Designing a minibinder against bacterial type 2 mannose-6-phosphate isomerase

The target is a bacterial type 2 mannose-6-phosphate isomerase, or possibly one domain of it. The site is a face of beta strands with a few adjoining loops.

Target sequence: MPKIENKPWGTFENILDETYCKVKRIIIKPGERPSYQYHYKRSEHWIIVSGSAKVTLEGEEKEFSVGDYIYIPLKAKHRVENIGKNDLIFIEIQTGQYFGEDDIVRVSNDYV

Starting binder, 83 residues: DEEEEEEELLELFYEIGKEIGEELSEEFGFSEEEIELFAKIFAIAAFYAVEEKDPEEAVELAANATLSALMTAKEEREEEKKQ

Predicted complex (target, then binder):
């Protein structure tokens, strides 16, 4: 049964939890952005299914929309921002050796 | 009801993903476990994409993105073995 986690920027929901892969549905409210972060033991693969995003990857900013795929390599600093007027929804596929939240290193965070 | 309709749509996309994953397995060498994973990820992606795109576009988007994710993950596993 998926569990929705509420955050200041929106929500995430765990949809699939397999041995080598974890899938989340991420919803980011207009104008919000999660922390600028990286992780050592997992890569992430994002599929934008609704809305518009600005993604910062190792300092380089690009804009994405529905249908776009974004690859986040191991140890790459990344941040997604909802630049639209509606919710940004994307599917986050995590692959790698370990998916624990204690592998996340937050470089900066708009929320306390 | 909405929950029942959503389950039916998700199951339809899962079956489509199984067919696509099986076809792709001949070219890319997916195991049965990888085909199953393809189908599950594809279904999730297509299910949410169809809110913005017609069904044919949602299927194409989901298949391309799911293949990219699984192939990239496979490459990462192969590179780790070389280290």
């Amino acid at each position: 049964m998926p569990k929705i986690e509420n955050k200041p920027w929106g929500t995430f929901e765990n949809i699939l939890d397999e041995t080598y892969c974890k899938v989340k549905r991420i919803i980011i409210k207009p104008g919000e952005r999660p922390s600028y972060q990286y992780h050592y033991k997992r890569s992430e693969h994002w599929i934008i299914v609704s809305g518009s995003a600005k993604v910062t990857l190792e300092g380089e900013e690009k804009e994405f929309s529905v249908g776009d795929y974004i690859y986040i390599p191991l140890k790459a600093k990344h941040r997604v921002e909802n630049i639209g007027k509606n919710d940004l929804i994307f599917i986050e596929i995590q692959t790698g050796q370990y998916f624990g939240e204690d592998d996340i290193v937050r470089v900066s965070n708009d929320y306390v | 009801d909405e929950e029942e309709e959503e389950e039916e749509l998700l199951e339809l996309f899962y079956e489509i993903g199984k067919e696509i994953g099986e076809e792709l397995s001949e070219e890319f060498g997916f195991s049965e476990e990888e085909i199953e994973l393809f189908a599950k990820i594809f279904a999730i992606a297509a299910f949410y994409a169809v809110e913005e795109k017609d069904p044919e576009e949602a299927v194409e988007l989901a298949a391309n993105a799911t293949l990219s994710a699984l192939m990239t993950a496979k490459e990462e596993r192969e590179e780790e073995k070389k280290q």

On the target, I15, L16, V23, I47, V49, I91 and I93 form a hydrophobic surface, accompanied by polar and aromatic residues such as E18, S43, H45, Y69 and Y71. The binder lays its second and third helices across this face. All structures here are predicted, and every verdict on binding is computed from them rather than measured. Each variant is made from the best design so far, which I call the working design, and compared with it.

The first variant combines K40A, A73L, E76R and E80F. Binder K40 packs against target L16 and forms a salt bridge with E18, while binder A73 rests on target T95. Binder E76 hydrogen-bonds to target S43 and Y71, and E80 to target Q97. In this binder, the changes are predicted to reduce binding sharply. No reliable bound structure emerges, and losing several polar links at once may be why.

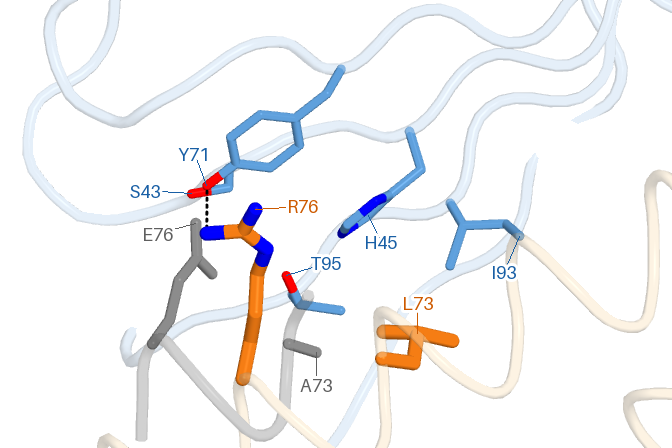
E76R and A73L near target S43, Y71 and T95, with old side chains gray, new ones orange and target residues blue. Here and below, any dashes link polar atoms that lie close in one sampled model; some don't hold up in repeat predictions, and the text doesn't count them.

E76D shortens the glutamate that bonds to target S43 and Y71. What it produces is weaker predicted binding, with an uncertain placement. Since the charge is unchanged, reach probably matters here.

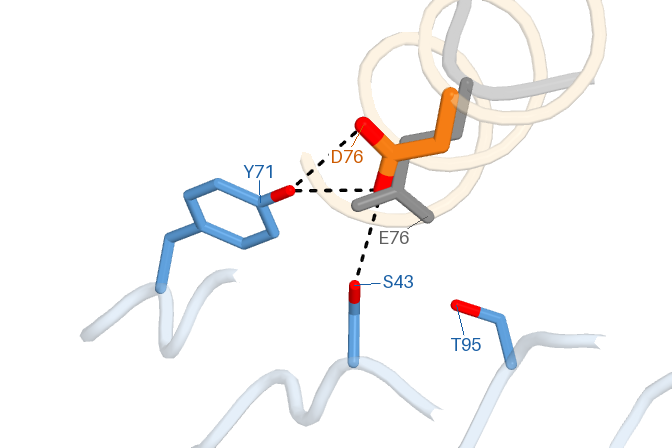
E76D beside target S43, Y71 and T95.

Next, E76D joins K40E at the salt bridge to target E18, A69H against target H45, and A73I against target T95. The variant behaves as a badly compromised binder in the prediction, and its contacts are unresolved. Charge repulsion and crowding are both plausible.

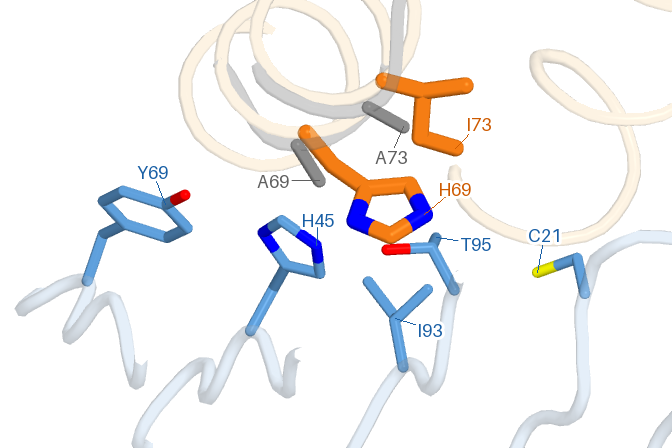
A69H and A73I overlaid on the earlier pose, near target H45, I93 and T95.

A69P replaces only the third-helix alanine lying against target H45. With it in place, modelled engagement is far worse than for the working design. No pose is dependable, but proline lacks a backbone amide hydrogen and likely distorts the helix.

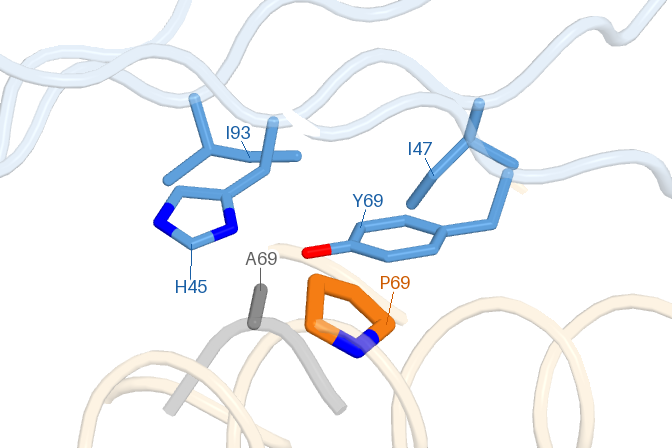
A69P among target H45, I47, Y69 and I93.

A49W, E52W, A69E and A73N come together. Binder A49 grazes target V49, E52 hydrogen-bonds to target S50 and touches V66, and the other two alanines meet target H45 and T95. Following these changes, the binder is expected to hold much less tightly. Its position is unclear, though added bulk and buried polar groups could both hurt.

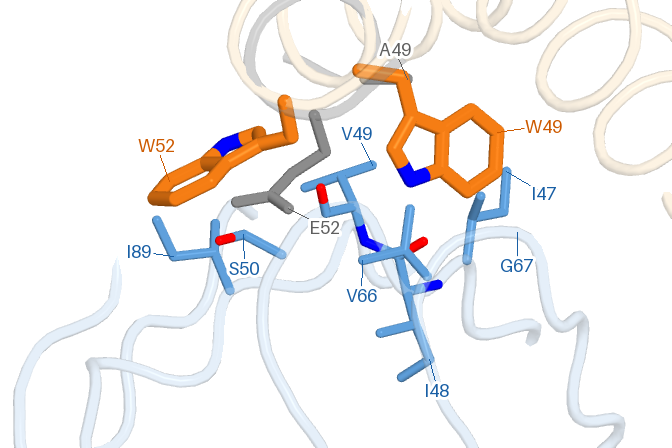
E52W and A49W overlaid on the earlier pose, near target V49, S50 and V66.

A65I enlarges an alanine sitting on target I47, and its partner E76Y replaces the carboxylate bonded to target S43 and Y71. If both were made, binding would be expected to suffer severely. Without a trustworthy complex, I cannot separate crowding from lost hydrogen bonds.

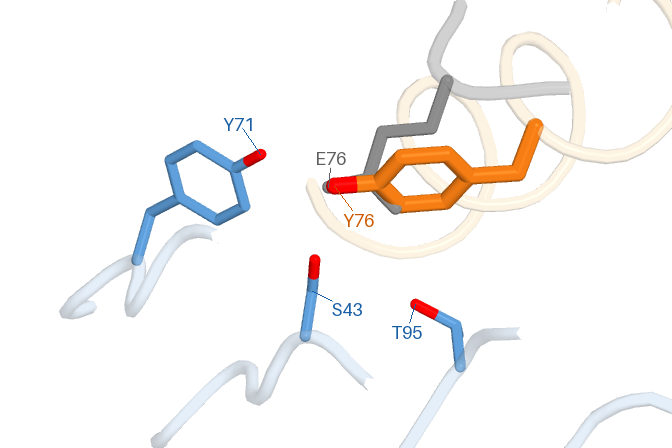
E76Y overlaid on the earlier pose, beside target S43, Y71 and T95.

Another variant carries I44R, E52L, A65H and E80Q. Binder I44 lies on target I15 and I91, while the other three contact target S50, I47 and Q97, respectively. This set greatly reduces predicted binding and leaves the docking unsettled. Putting a charge into the hydrophobic surface is one suspect among several.

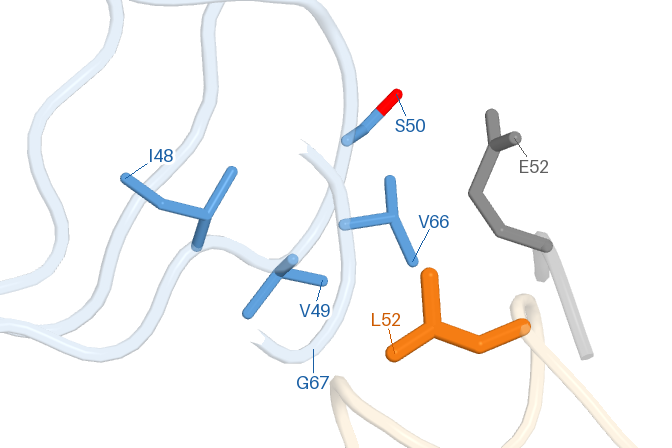
E52L near target V49, S50 and V66.

E80D shortens the side chain that hydrogen-bonds to target Q97. The result is weaker computed binding. Aspartate only brushes Q97, presumably for lack of reach, and binder I41 also loses its contact with target V23.

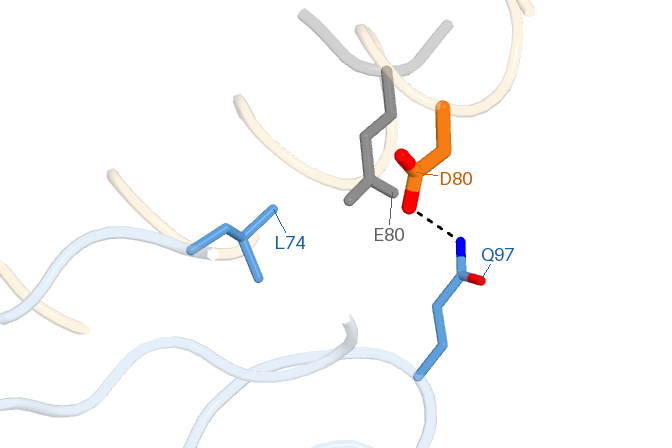
E80D beside target L74 and Q97.

Y48F removes the hydroxyl from a ring resting on target R25, V49 and I91, while E80K reverses the charge next to target Q97. The pair behaves as a poorer binder in the prediction. Phenylalanine keeps the ring's contacts, but lysine gives up Q97 and just grazes target L74, and binder E52 leaves target V66. The lost hydrogen bond may matter, though neither change is isolated.

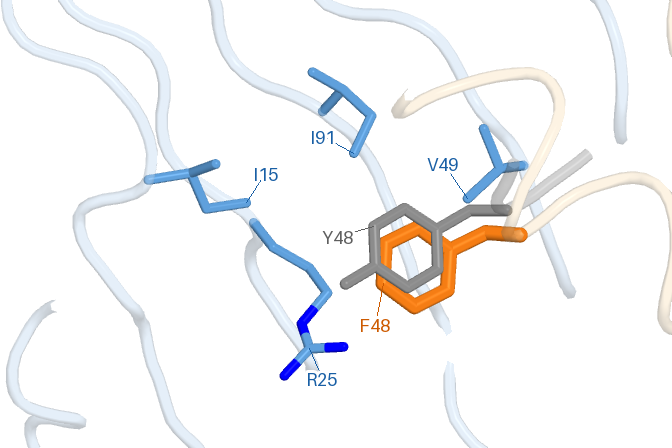
Y48F against target R25, V49 and I91.

Y48F now pairs with A49W, at the alanine that skims target V49. With both in place, the target is predicted to be engaged less well. The geometry is uncertain, so a poor fit for tryptophan is only a guess.

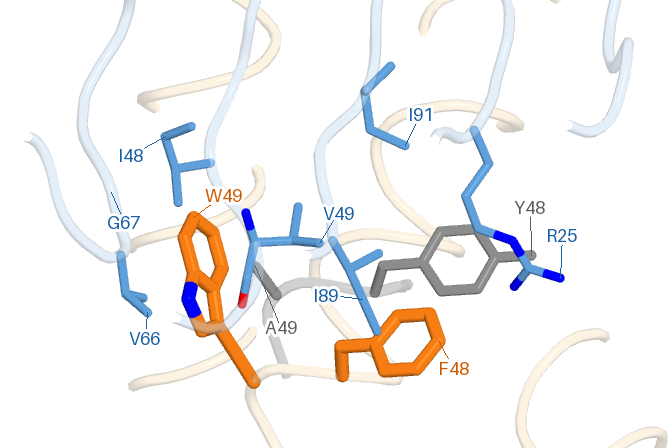
Y48F and A49W near target R25, V49, V66 and I91.

I44V trims the isoleucine on target I15 and I91 by one carbon. Following this change, the binder is expected to bind far less tightly. No clear complex explains so large an effect, but it suggests that this spot needs complete hydrophobic filling.

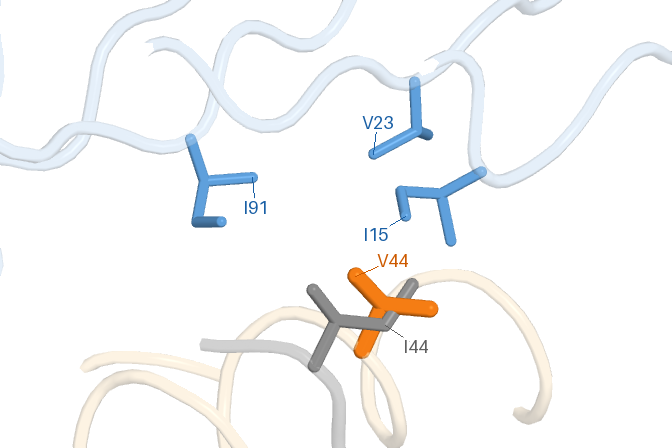
I44V with target I15, V23 and I91.

A69S adds a hydroxyl to the alanine against target H45. If it were made, the prediction is that binding would be heavily compromised. The new contacts are unknown, but a snug space may leave that hydroxyl without a partner, and serine also favors helices less.

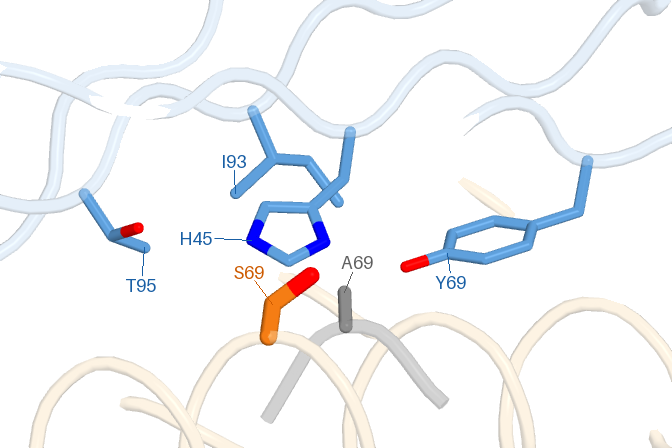
A69S near target H45, Y69 and I93.

Y48F, S68A, A69R and E76S alter the ring on target R25, the serine on target Y69, the alanine on target H45 and the glutamate on target S43 and Y71. Together they cut predicted binding steeply, with no settled arrangement. Earlier single changes make binder positions 69 and 76 the likelier causes.

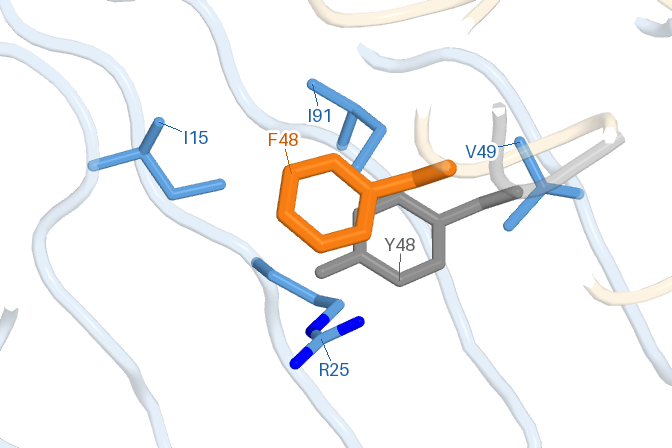
Y48F near target I15, R25, V49 and I91.

Y48K swaps the ring on target R25, V49 and I91 for a flexible, positive side chain. What this produces is much weaker modelled binding and no credible pose. Lysine probably covers the surface poorly and may be repelled by R25.

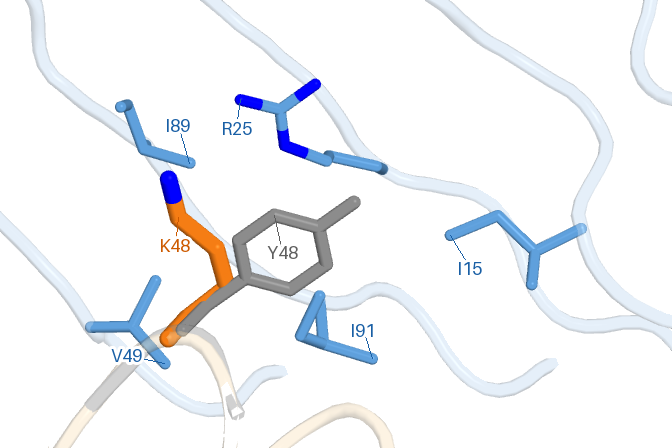
Y48K overlaid on the earlier pose, near target R25, V49 and I91.

A65G removes the methyl group that sits on target I47. This variant behaves as a greatly improved binder in the prediction and becomes the working design. Glycine only skims target I47 and Y69, while binder Y48 loses its packing on target V49, and binder E52 on target V66. These contacts do not explain the gain. Perhaps the helix settles better without the methyl, which would fit the poor results of variants carrying isoleucine or histidine here.

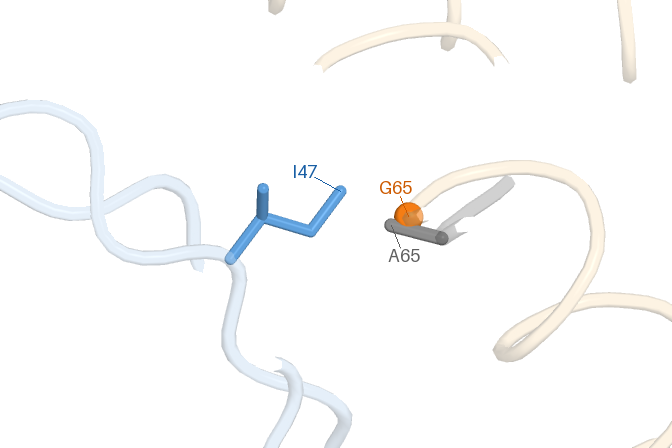
A65G beside target I47.

I41A cuts back a second-helix isoleucine lying on target I93. With it in place, predicted engagement is far worse than for the new working design. The placement is unreliable, and a cavity in the hydrophobic interface is a likely cause.

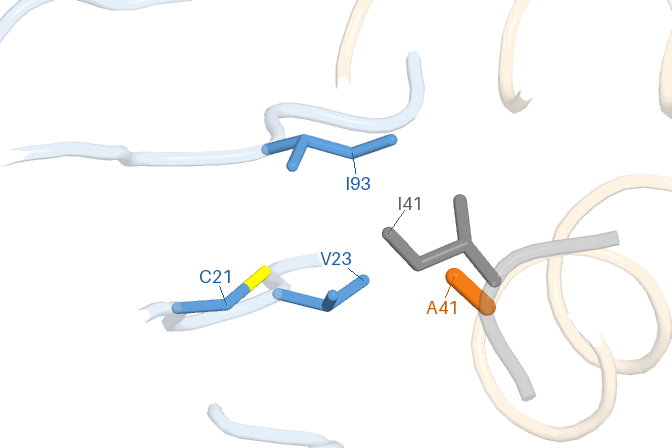
I41A with target C21, V23 and I93.

A45V enlarges an alanine that barely reaches target I47, V49 and I91, and comes with E57R, at a position lacking any steady target contact. Following these changes, the binder is expected to bind more tightly, and both are kept. Valine packs against I47 and I91, whereas arginine just grazes target V66 and G67. Filling a hydrophobic gap is an appealing explanation, but neither change is tested alone.

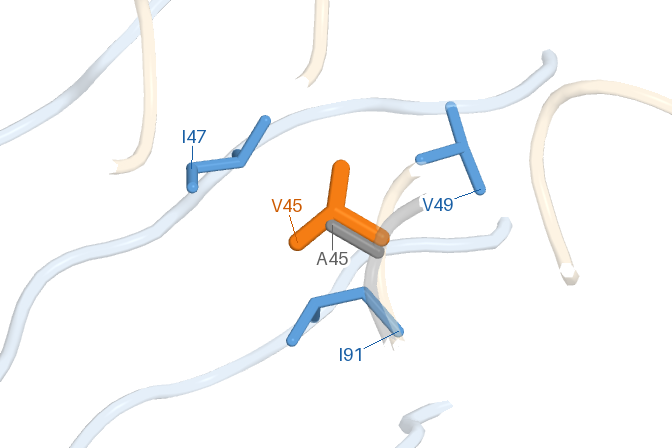
A45V against target I47, V49 and I91.

L37F, A49L, R77A and E80R come as a group. Binder L37 rests on target C21, A49 now packs against target V49, R77 has no stable target partner, and E80 only brushes target Q97. If all four were made, binding would be expected to improve, so they are carried forward. Phenylalanine spans target Y20, C21 and I93, leucine keeps target V49, alanine stays clear of the target, and arginine lies against Q97. Binder E52 and E76 gain hydrogen bonds to target S50 and T95, respectively, while binder I44 and Y48 lose contacts with target V23 and I15. Broader hydrophobic coverage may help, but the credit belongs to the group.

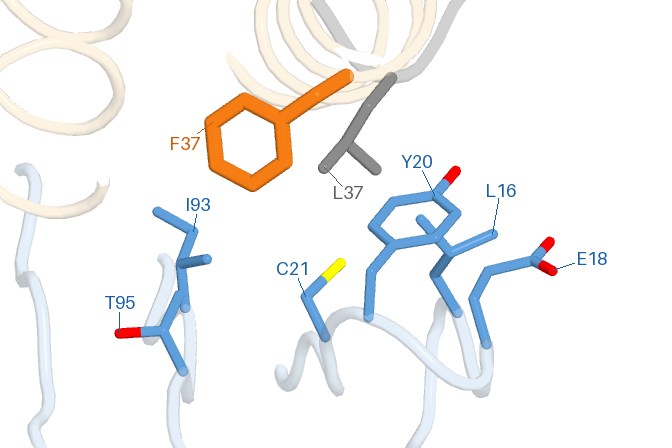
L37F near target Y20, C21 and I93.

The best design overall carries L37F, A45V, A49L, E57R, A65G, R77A and E80R. It is predicted to bind far better than the start, with a confidently modelled interface.

Final sequence: DEEEEEEELLELFYEIGKEIGEELSEEFGFSEEEIEFFAKIFAIVAFYLVEEKDPERAVELAANGTLSALMTAKEEAEERKKQ

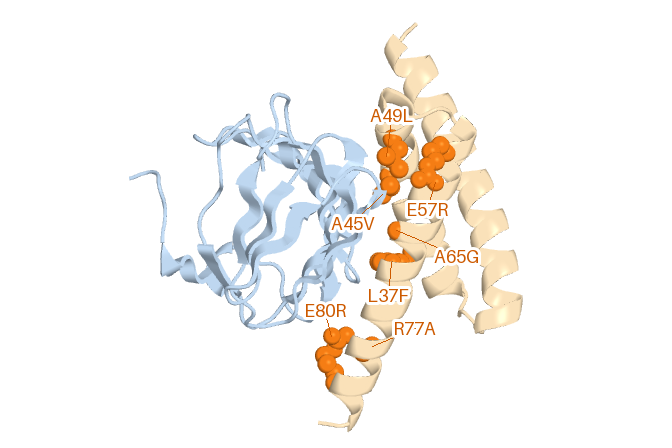
The final complex, with the target pale blue, the binder pale orange and side chains that differ from the start as orange spheres.

For this target, the predictions favor a hydrophobic second helix laid over target I15, I47, V49, I91 and I93. On the binder, that means isoleucines at 41 and 44 and an aromatic ring at 48, with F37, V45 and L49 supported only in combination with other changes. The third helix does best with very small residues where it meets target I47 and H45, namely glycine at 65 and alanine at 69.

Around that core, the favored design uses long polar side chains: binder K40 for target E18, E52 for target S50, E76 for target S43, Y71 and T95, and R80 for target Q97. The predictions argue against shrinking binder positions 41 or 44, putting lysine at 48, adding bulk at 65, placing proline or polar groups at 69, and shortening 76 or 80 to aspartate.